# Changes to a nanobody against the ribulose bisphosphate carboxylase small chain

The target was a bacterial ribulose bisphosphate carboxylase small chain.

Target sequence: MELRTVQQGTFAFLPPLTDEQIRDQLQWILDQGYVVSVEYTDDPSPRNLFWRMWGLPMFDVKDAAAVWLEFEACRKAFPDQYIKINGYDPIRQGQAVSFVAHWPDAGR

Starting nanobody, numbered sequentially along the chain: QVQLQESGGGLVQPGGSLRLSCAASGFTFSTSWMSWVRQAPGEGREWVSTILPGGGSKYYADSVKGRFTIARDNVKNTLYLLMDSLKSDDTAVYYCARVDASRGIFVYWGQGTQVTVSS

Co-folded model of the target and the binder:
């Protein structure tokens, strides 16, 4: 199988996630027992391996509302950047999920 | 080794229906964002639909909204596309794709299954 990249930007193929859809994904991540972290960048290039961490990974947070508040705070602070939500699986000791939940609306 | 194998394509009349299937192996299907992408003769690839791992969230391109339904079976590691009210513009090779949702790109594809809507 050959790896292919769609040449329409980072999320040109998806409409923006609604707040409810992001909350649903956060709840699902927590239900899997994953640890949530939030990262942001102004450079969404696939080659950029170094997104900045918003605070620390939420190792002891199991409340979806608390996780949502941290994401919302990041989005308020950096509305013109890309914001990624990660789920770390502490049993397998690796990142199990990762998705961009916010991207700039204008002039991207 | 990641494997995606599409099936279920064929020749149908306008207004007809088809169900595409994609058997997945070599990765954790239940936590993956999965998509259908199609390519018509002489054209670039067009995103069709995406299904998220949690909550059953589903997204569709405007060109197929209301006519196509994406579904997944996490027990059988199988992705589906139910296509109704098919039009000649739906003629394409349909690919099952795994999405890297942190990069917003398609990272693995199957070999595709041909759908032909005769006019």
């Amino acid at each position: 199988m050959e790896l292919r990249t769609v040449q329409q930007g980072t999320f040109a193929f998806l409409p923006p996630l609604t707040d409810e859809q992001i909350r649903d994904q956060l709840q699902w991540i927590l239900d899997q027992g994953y640890v949530v972290s939030v990262e942001y960048t102004d450079d969404p290039s696939p080659r950029n391996l170094f997104w900045r961490m918003w605070g620390l990974p939420m190792f002891d947070v199991k409340d979806a509302a608390a996780v949502w508040l941290e994401f919302e705070a990041c989005r308020k602070a950096f509305p013109d950047q890309y914001i990624k939500i990660n789920g770390y699986d502490p049993i397998r000791q690796g990142q199990a999920v990762s998705f961009v939940a916010h991207w700039p609306d204008a002039g991207r | 080794q990641v494997q995606l194998q599409e099936s279920g394509g064929g020749l149908v009349q306008p207004g007809g229906s088809l169900r595409l299937s994609c058997a997945a192996s070599g990765f954790t299907f239940s936590t993956s964002w999965m998509s259908w992408v199609r390519q018509a003769p002489g054209e670039g690839r067009e995103w069709v639909s995406t299904i998220l791992p949690g909550g059953g969230s589903k997204y569709y391109a405007d060109s197929v909204k209301g006519r196509f339904t994406i579904a997944r079976d996490n027990v059988k590691n199988t992705l589906y596309l139910l296509m109704d009210s098919l039009k000649s513009d739906d003629t394409a090779v349909y690919y099952c794709a795994r999405v890297d949702a942190s990069r917003g790109i398609f990272v693995y594809w199957g070999q595709g299954t041909q759908v032909t809507v005769s006019s």

All structures and binding outcomes described here were computed, and none was measured.

## CDR3 and the target's loops

Trial 1 made R103L+G104I in the binder's CDR3, where R103 lay against target P46 and G104 grazed target G9, T10 and F11. Predicted affinity was lower than for the starting nanobody, which remained the parent sequence. The variant could not be placed reliably on the target, so the effects of losing a charge and losing a flexible glycine could not be separated.

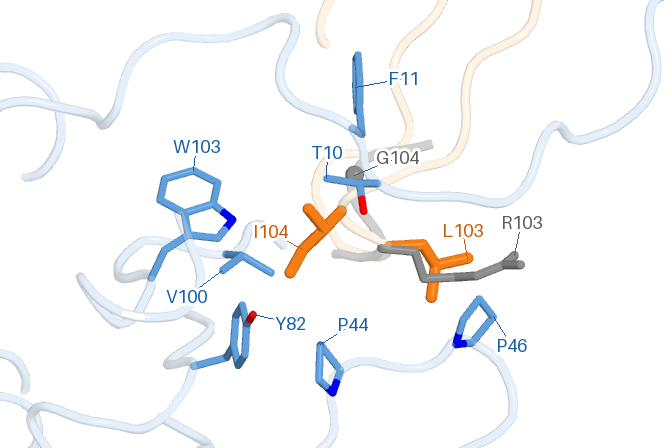
R103L+G104I near target T10, F11 and P46, with old side chains in gray, new ones in orange and target residues in blue. Each close-up shows one of several predicted models, with close polar atoms joined by dashes; the discussion ignores those that don't recur across predictions.

Trial 2 replaced only the arginine beside target P46, with R103Y. This gave lower predicted affinity. Tyrosine still rested on P46, suggesting that arginine's charge or flexibility offered something beyond that contact.

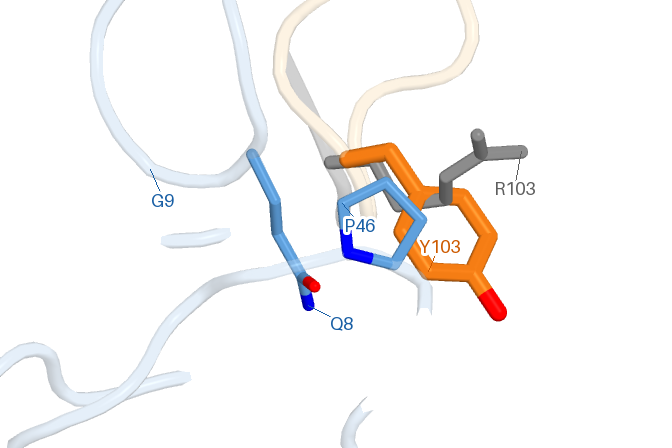
R103Y with target Q8, G9 and P46.

In trial 3, F106K removed a CDR3 ring that lay against target F13. Predicted affinity was lower. The binder shifted and K106 met target P46. Binder W33 and V37 gained contacts, but others disappeared, including the hydrogen bond from binder Y59 to target Q21. The paired phenylalanines had probably helped to orient the binder.

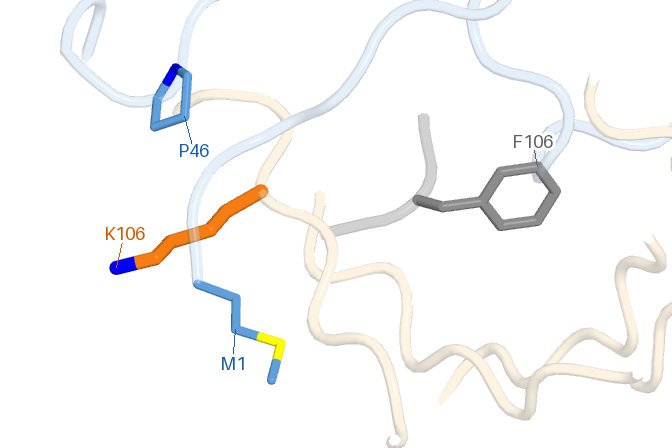
F106K with target M1 and P46, the old binder superimposed on the new pose.

## CDR1, CDR2 and the base of CDR3

Trial 4 combined T31N+Y59E. In CDR1, T31 touched target W28; in CDR2, Y59 covered target L14, P15, L17 and Q21 and hydrogen-bonded to Q21. The pair had higher predicted affinity and entered the parent sequence. N31 retained W28, reached target V97 and hydrogen-bonded to target Y34, while E59 kept the P15 contact and Q21 bond. The asparagine's added interactions may have helped, but neither change was tested alone.

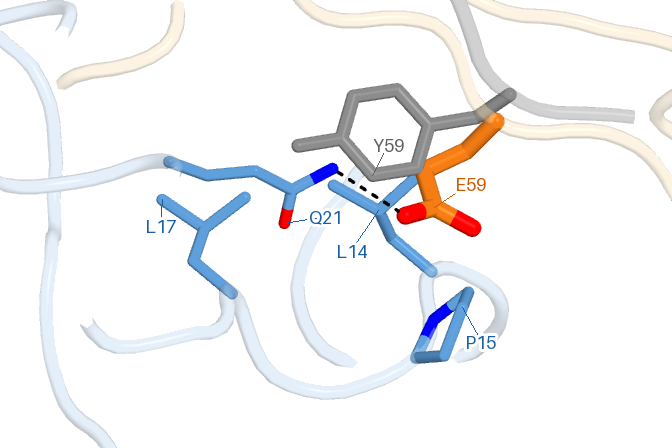
Y59E with target L14, P15, L17 and Q21.

Trial 5 introduced L52R+V99T. The binder's L52, in CDR2, leaned on Q25 in a target helix, whereas its V99, in CDR3, had no consistent partner. Predicted affinity was far lower, and no dependable binding arrangement emerged. A long, charged side chain may have fitted poorly against the helix, although the threonine could also have contributed.

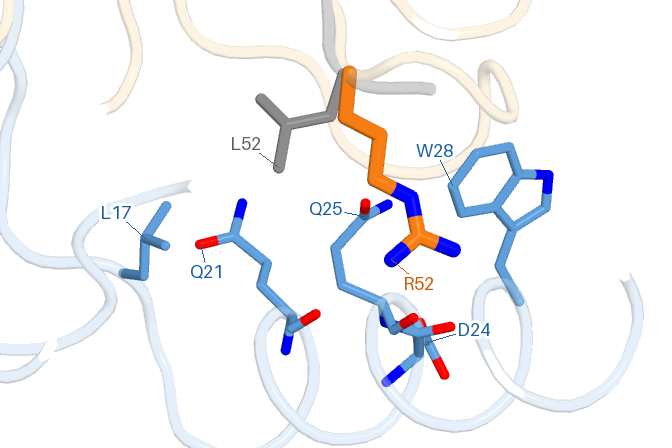
L52R near target Q21, D24 and Q25, the variant superimposed on the earlier design's pose.

## CDR3 beside the target's strand and loops

Trial 6 made S102T+G104N. Binder S102 lay against target S98, sharing a backbone hydrogen bond with it, and G104 brushed target Q7, T10 and F11. Predicted affinity was about the same, and the parent sequence was retained. T102 touched target K84 and S98 without the backbone bond, N104 reached target F13, and binder S57 gained a hydrogen bond to target D24. Gains and losses may have cancelled.

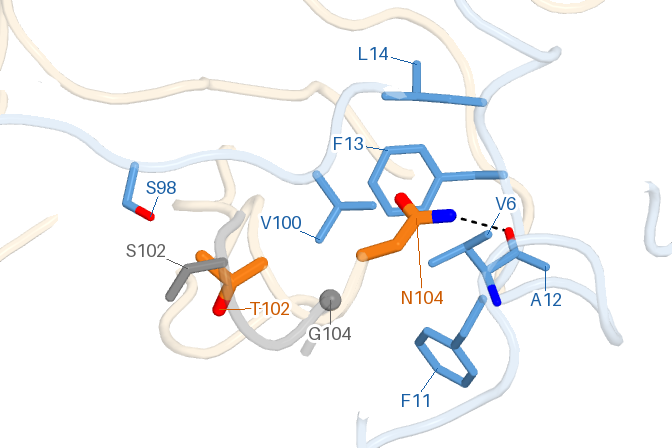
S102T+G104N with target F11, F13 and S98.

In trial 7, R103I replaced an arginine that now both touched target P46 and hydrogen-bonded to its backbone. The result was lower predicted affinity. Isoleucine preserved the contact, but its side chain could not donate a hydrogen bond. As with tyrosine, merely covering P46 seemed insufficient.

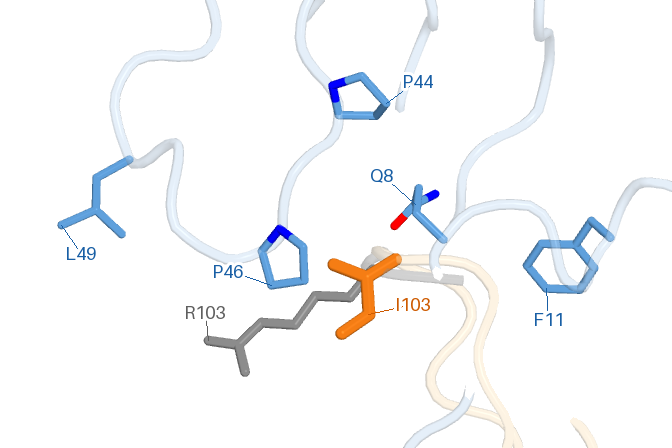
R103I with target P44, P46 and L49.

Trial 8 tested S102K, at the serine paired with target S98. Predicted affinity was far lower. The modelled complex was too uncertain to assign contacts. Since threonine had been tolerated in trial 6, lysine's length or charge probably suited this spot beside the strand poorly.

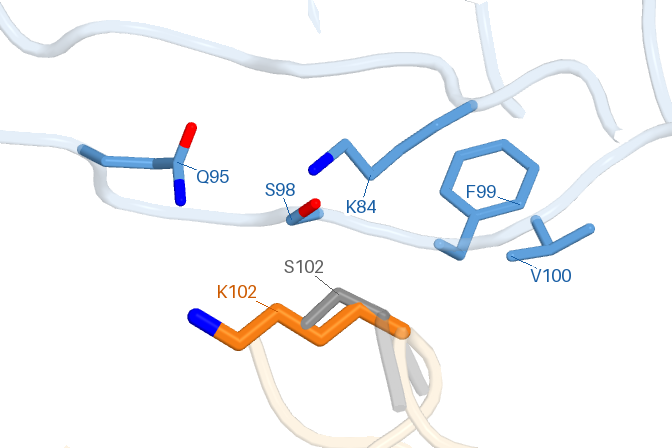
S102K with target K84, S98 and F99.

## The CDRs around the target's helix and hydrophobic patch

Trial 9 made L52Y+S57Q in CDR2, where L52 rested on target Q25 and S57 lightly touched target Q21 and Q25. This variant had far lower predicted affinity and no reliable placement. Enlarging both side chains may have crowded the helix. Both replacements of L52 came with a second change, so its own importance remained uncertain.

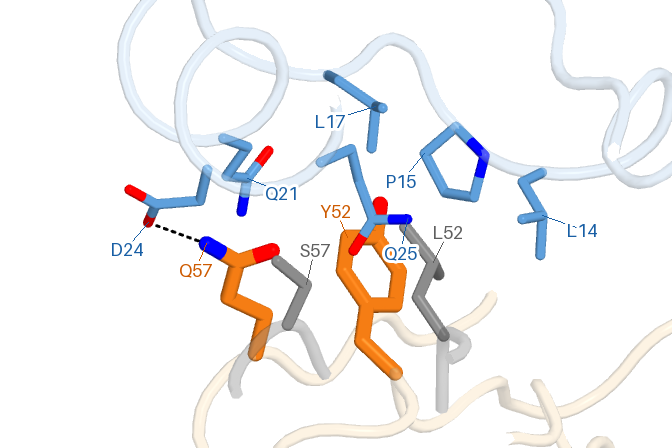
L52Y+S57Q with target Q21, D24 and Q25.

Trial 10 paired V99T+G104Y. Binder V99 lacked a steady contact, and G104 only skimmed target Q7, T10 and F11. Predicted affinity came out lower. T99 remained unengaged, yet Y104 reached target F11, L14, V100 and W103 and hydrogen-bonded to the V100 backbone. These added contacts did not explain the result.

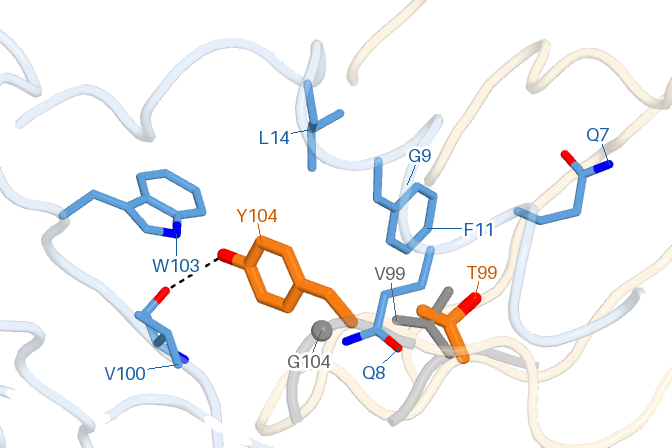
V99T+G104Y with target F11, L14, V100 and W103.

In trial 11, W33Y altered the CDR1 tryptophan spanning target L14, L17 and F99. Predicted affinity was lower than for the parent sequence. Tyrosine kept only F99, suggesting that the larger indole ring was needed to cover both leucines as well.

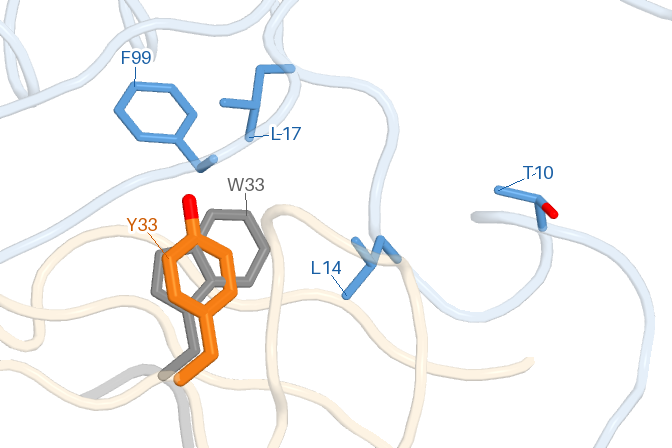
W33Y with target L14, L17 and F99.

Trial 12 introduced T50A+A101R. T50 in CDR2 grazed target F13 and L14, while A101 in CDR3 sat against target F99 and formed a backbone hydrogen bond with target V100. Together the changes gave lower predicted affinity. A50 had no steady partner. R101 kept alanine's interactions, added target L14 and L17, and hydrogen-bonded to the backbone of target P15, but binder S102 lost its backbone bond to target S98. Placing a charge among hydrophobic residues may have been costly, though T50A could have shared responsibility.

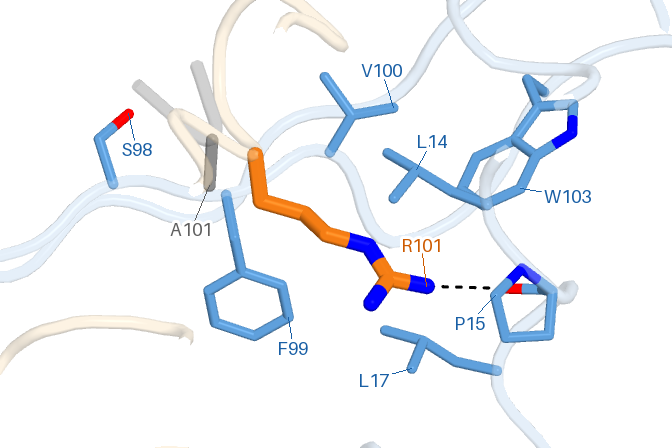
A101R with target L14, P15, L17, F99 and V100.

Trial 13 made E59Y+A101P. Binder E59 touched target P15 and hydrogen-bonded to Q21, and binder A101 engaged target F99 and V100. Predicted affinity was lower. The restored tyrosine kept both interactions and also lay against target L17 and Q21. P101 retained alanine's contacts and binder V99 reached target F13, but binder S102 again lost its backbone bond. Proline's rigidity may have strained CDR3, or glutamate may have been preferable at binder position 59.

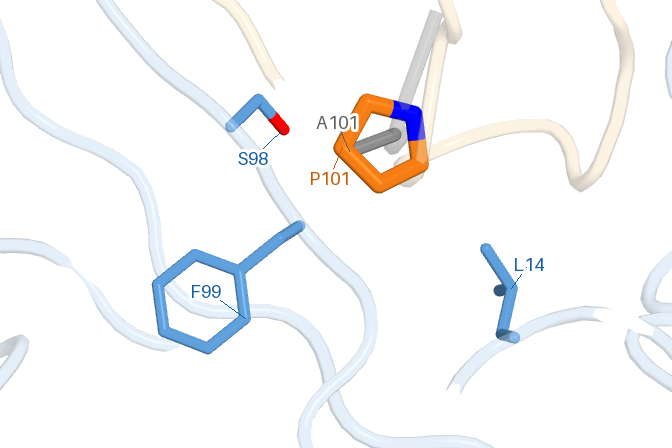
A101P with target L14, S98 and F99.

Trial 14 changed the same alanine, beside target F99 and V100, on its own with A101K. Far lower predicted affinity followed, and the binder could not be positioned with confidence. Together with the arginine and proline variants, this suggested a preference for a small, uncharged residue without proline's backbone restriction.

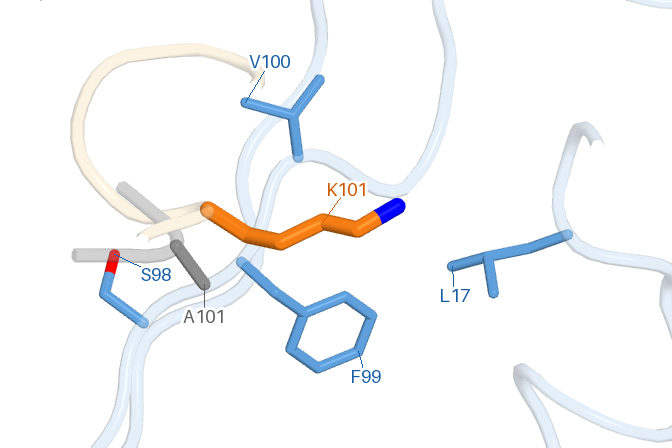
A101K with target L17, F99 and V100.

## Around target W28 and the N-terminal loop

Trial 15 combined N31I+P53L. Binder N31 touched target W28 and V97 and hydrogen-bonded to Y34. P53, in CDR2, rested on W28, its backbone bonded to target Q25. Predicted affinity was higher, and both changes joined the parent sequence.

I31 kept only V97, whereas L53 preserved the backbone bond and spread across target Q25, W28, V97 and F99. Binder S57 gained contact with target Q21 and a hydrogen bond to target D24, and the backbone of binder K58 bonded to Q21, although binder R103 no longer packed against target P46. Broader hydrophobic coverage and closer seating of CDR2 plausibly explained the gain, which could be credited only to the pair.

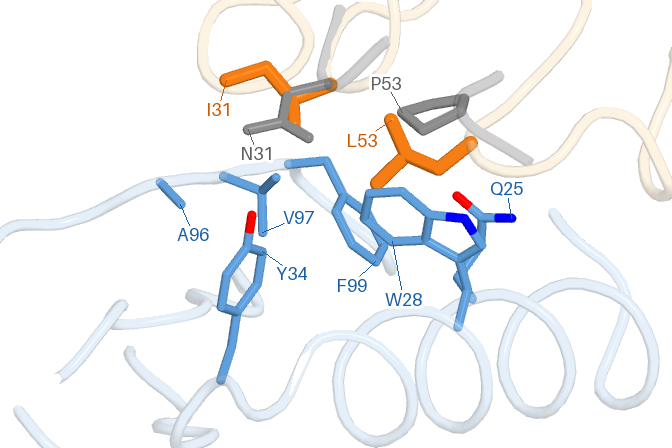
N31I+P53L with target Q25, W28, Y34, V97 and F99.

Trial 16 made G54Y+I105H at two marginal contacts: G54 in CDR2 brushed target W28, and I105 in CDR3 skimmed target Q8, G9 and T10. Predicted affinity was far lower. Y54 settled against W28, H105 against Q8 and G9, and binder F106 reached target V6. However, binder I31 lost target V97, and binder K58 lost its bond to target Q21. The new rings may have gained their contacts by displacing more useful ones.

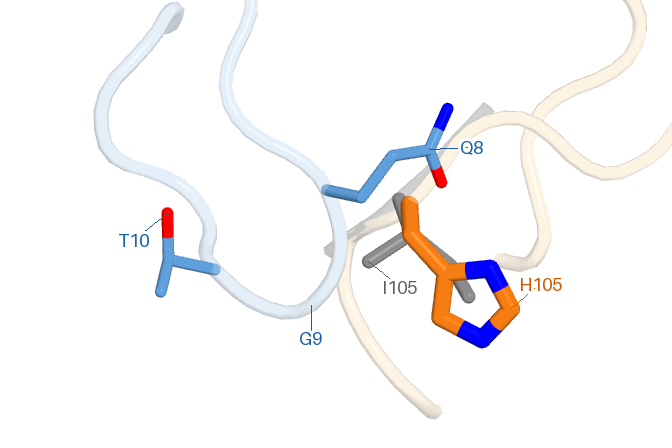
I105H with target Q8, G9 and T10.

In trial 17, S30M replaced a CDR1 serine that only just reached target W28. The variant had higher predicted affinity and became the parent sequence. Methionine lay against W28, probably because its longer, flexible, nonpolar side chain could cover indole surface that serine could not.

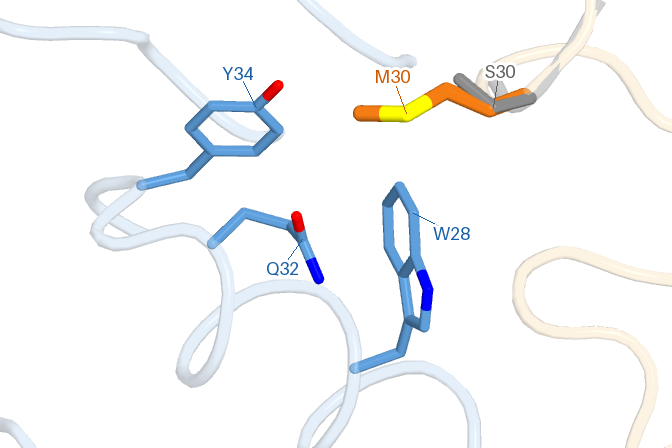
S30M with target W28, Q32 and Y34.

## The whole interface

The best design came from trial 17 and carried S30M+T31I+P53L+Y59E relative to the starting nanobody. Its predicted affinity was far higher than at the start, and its interface was modelled with moderate confidence.

Final sequence: QVQLQESGGGLVQPGGSLRLSCAASGFTFMISWMSWVRQAPGEGREWVSTILLGGGSKEYADSVKGRFTIARDNVKNTLYLLMDSLKSDDTAVYYCARVDASRGIFVYWGQGTQVTVSS

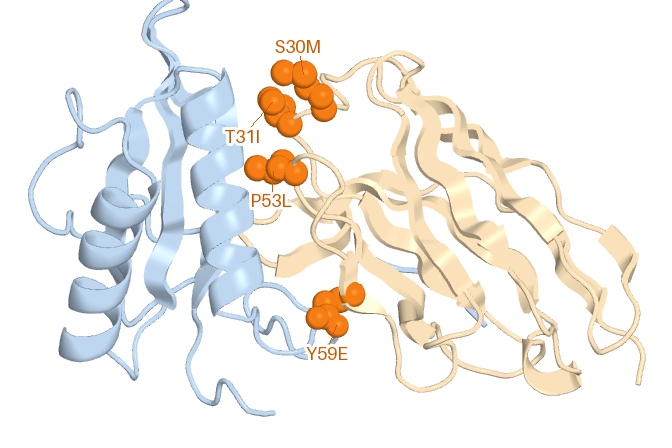
The final complex, with the target in pale blue, the binder in pale orange and the side chains of S30M+T31I+P53L+Y59E as orange spheres.

The predictions favored nonpolar side chains around target W28 and V97, supplied by binder M30, I31 and L53, although only methionine's benefit was isolated. They also favored keeping large aromatics on the hydrophobic patch: binder W33 over target L14, L17 and F99, and binder F106 against target F13. The binder's framework W47 covered target F13, L14 and P15 but was never varied. Along the helix, the favored design kept binder L52 against target Q25, with hydrogen bonds from binder S57 to target D24 and from binder E59 and the K58 backbone to target Q21.

In CDR3, the predictions favored alanine at 101, backbone-bonded to target V100, and arginine at 103 beside target P46. Binder position 102 suited a small polar residue against target S98, even though its backbone bond was absent from the final model. The changes to avoid were lysine at binder 101, 102 or 106, tyrosine at 33, and hydrophobic or aromatic replacements at 103. Bulkier residues at binder 52 and 54, and isoleucine or tyrosine at 104, also accompanied lower predicted affinity, but were tested only alongside other changes.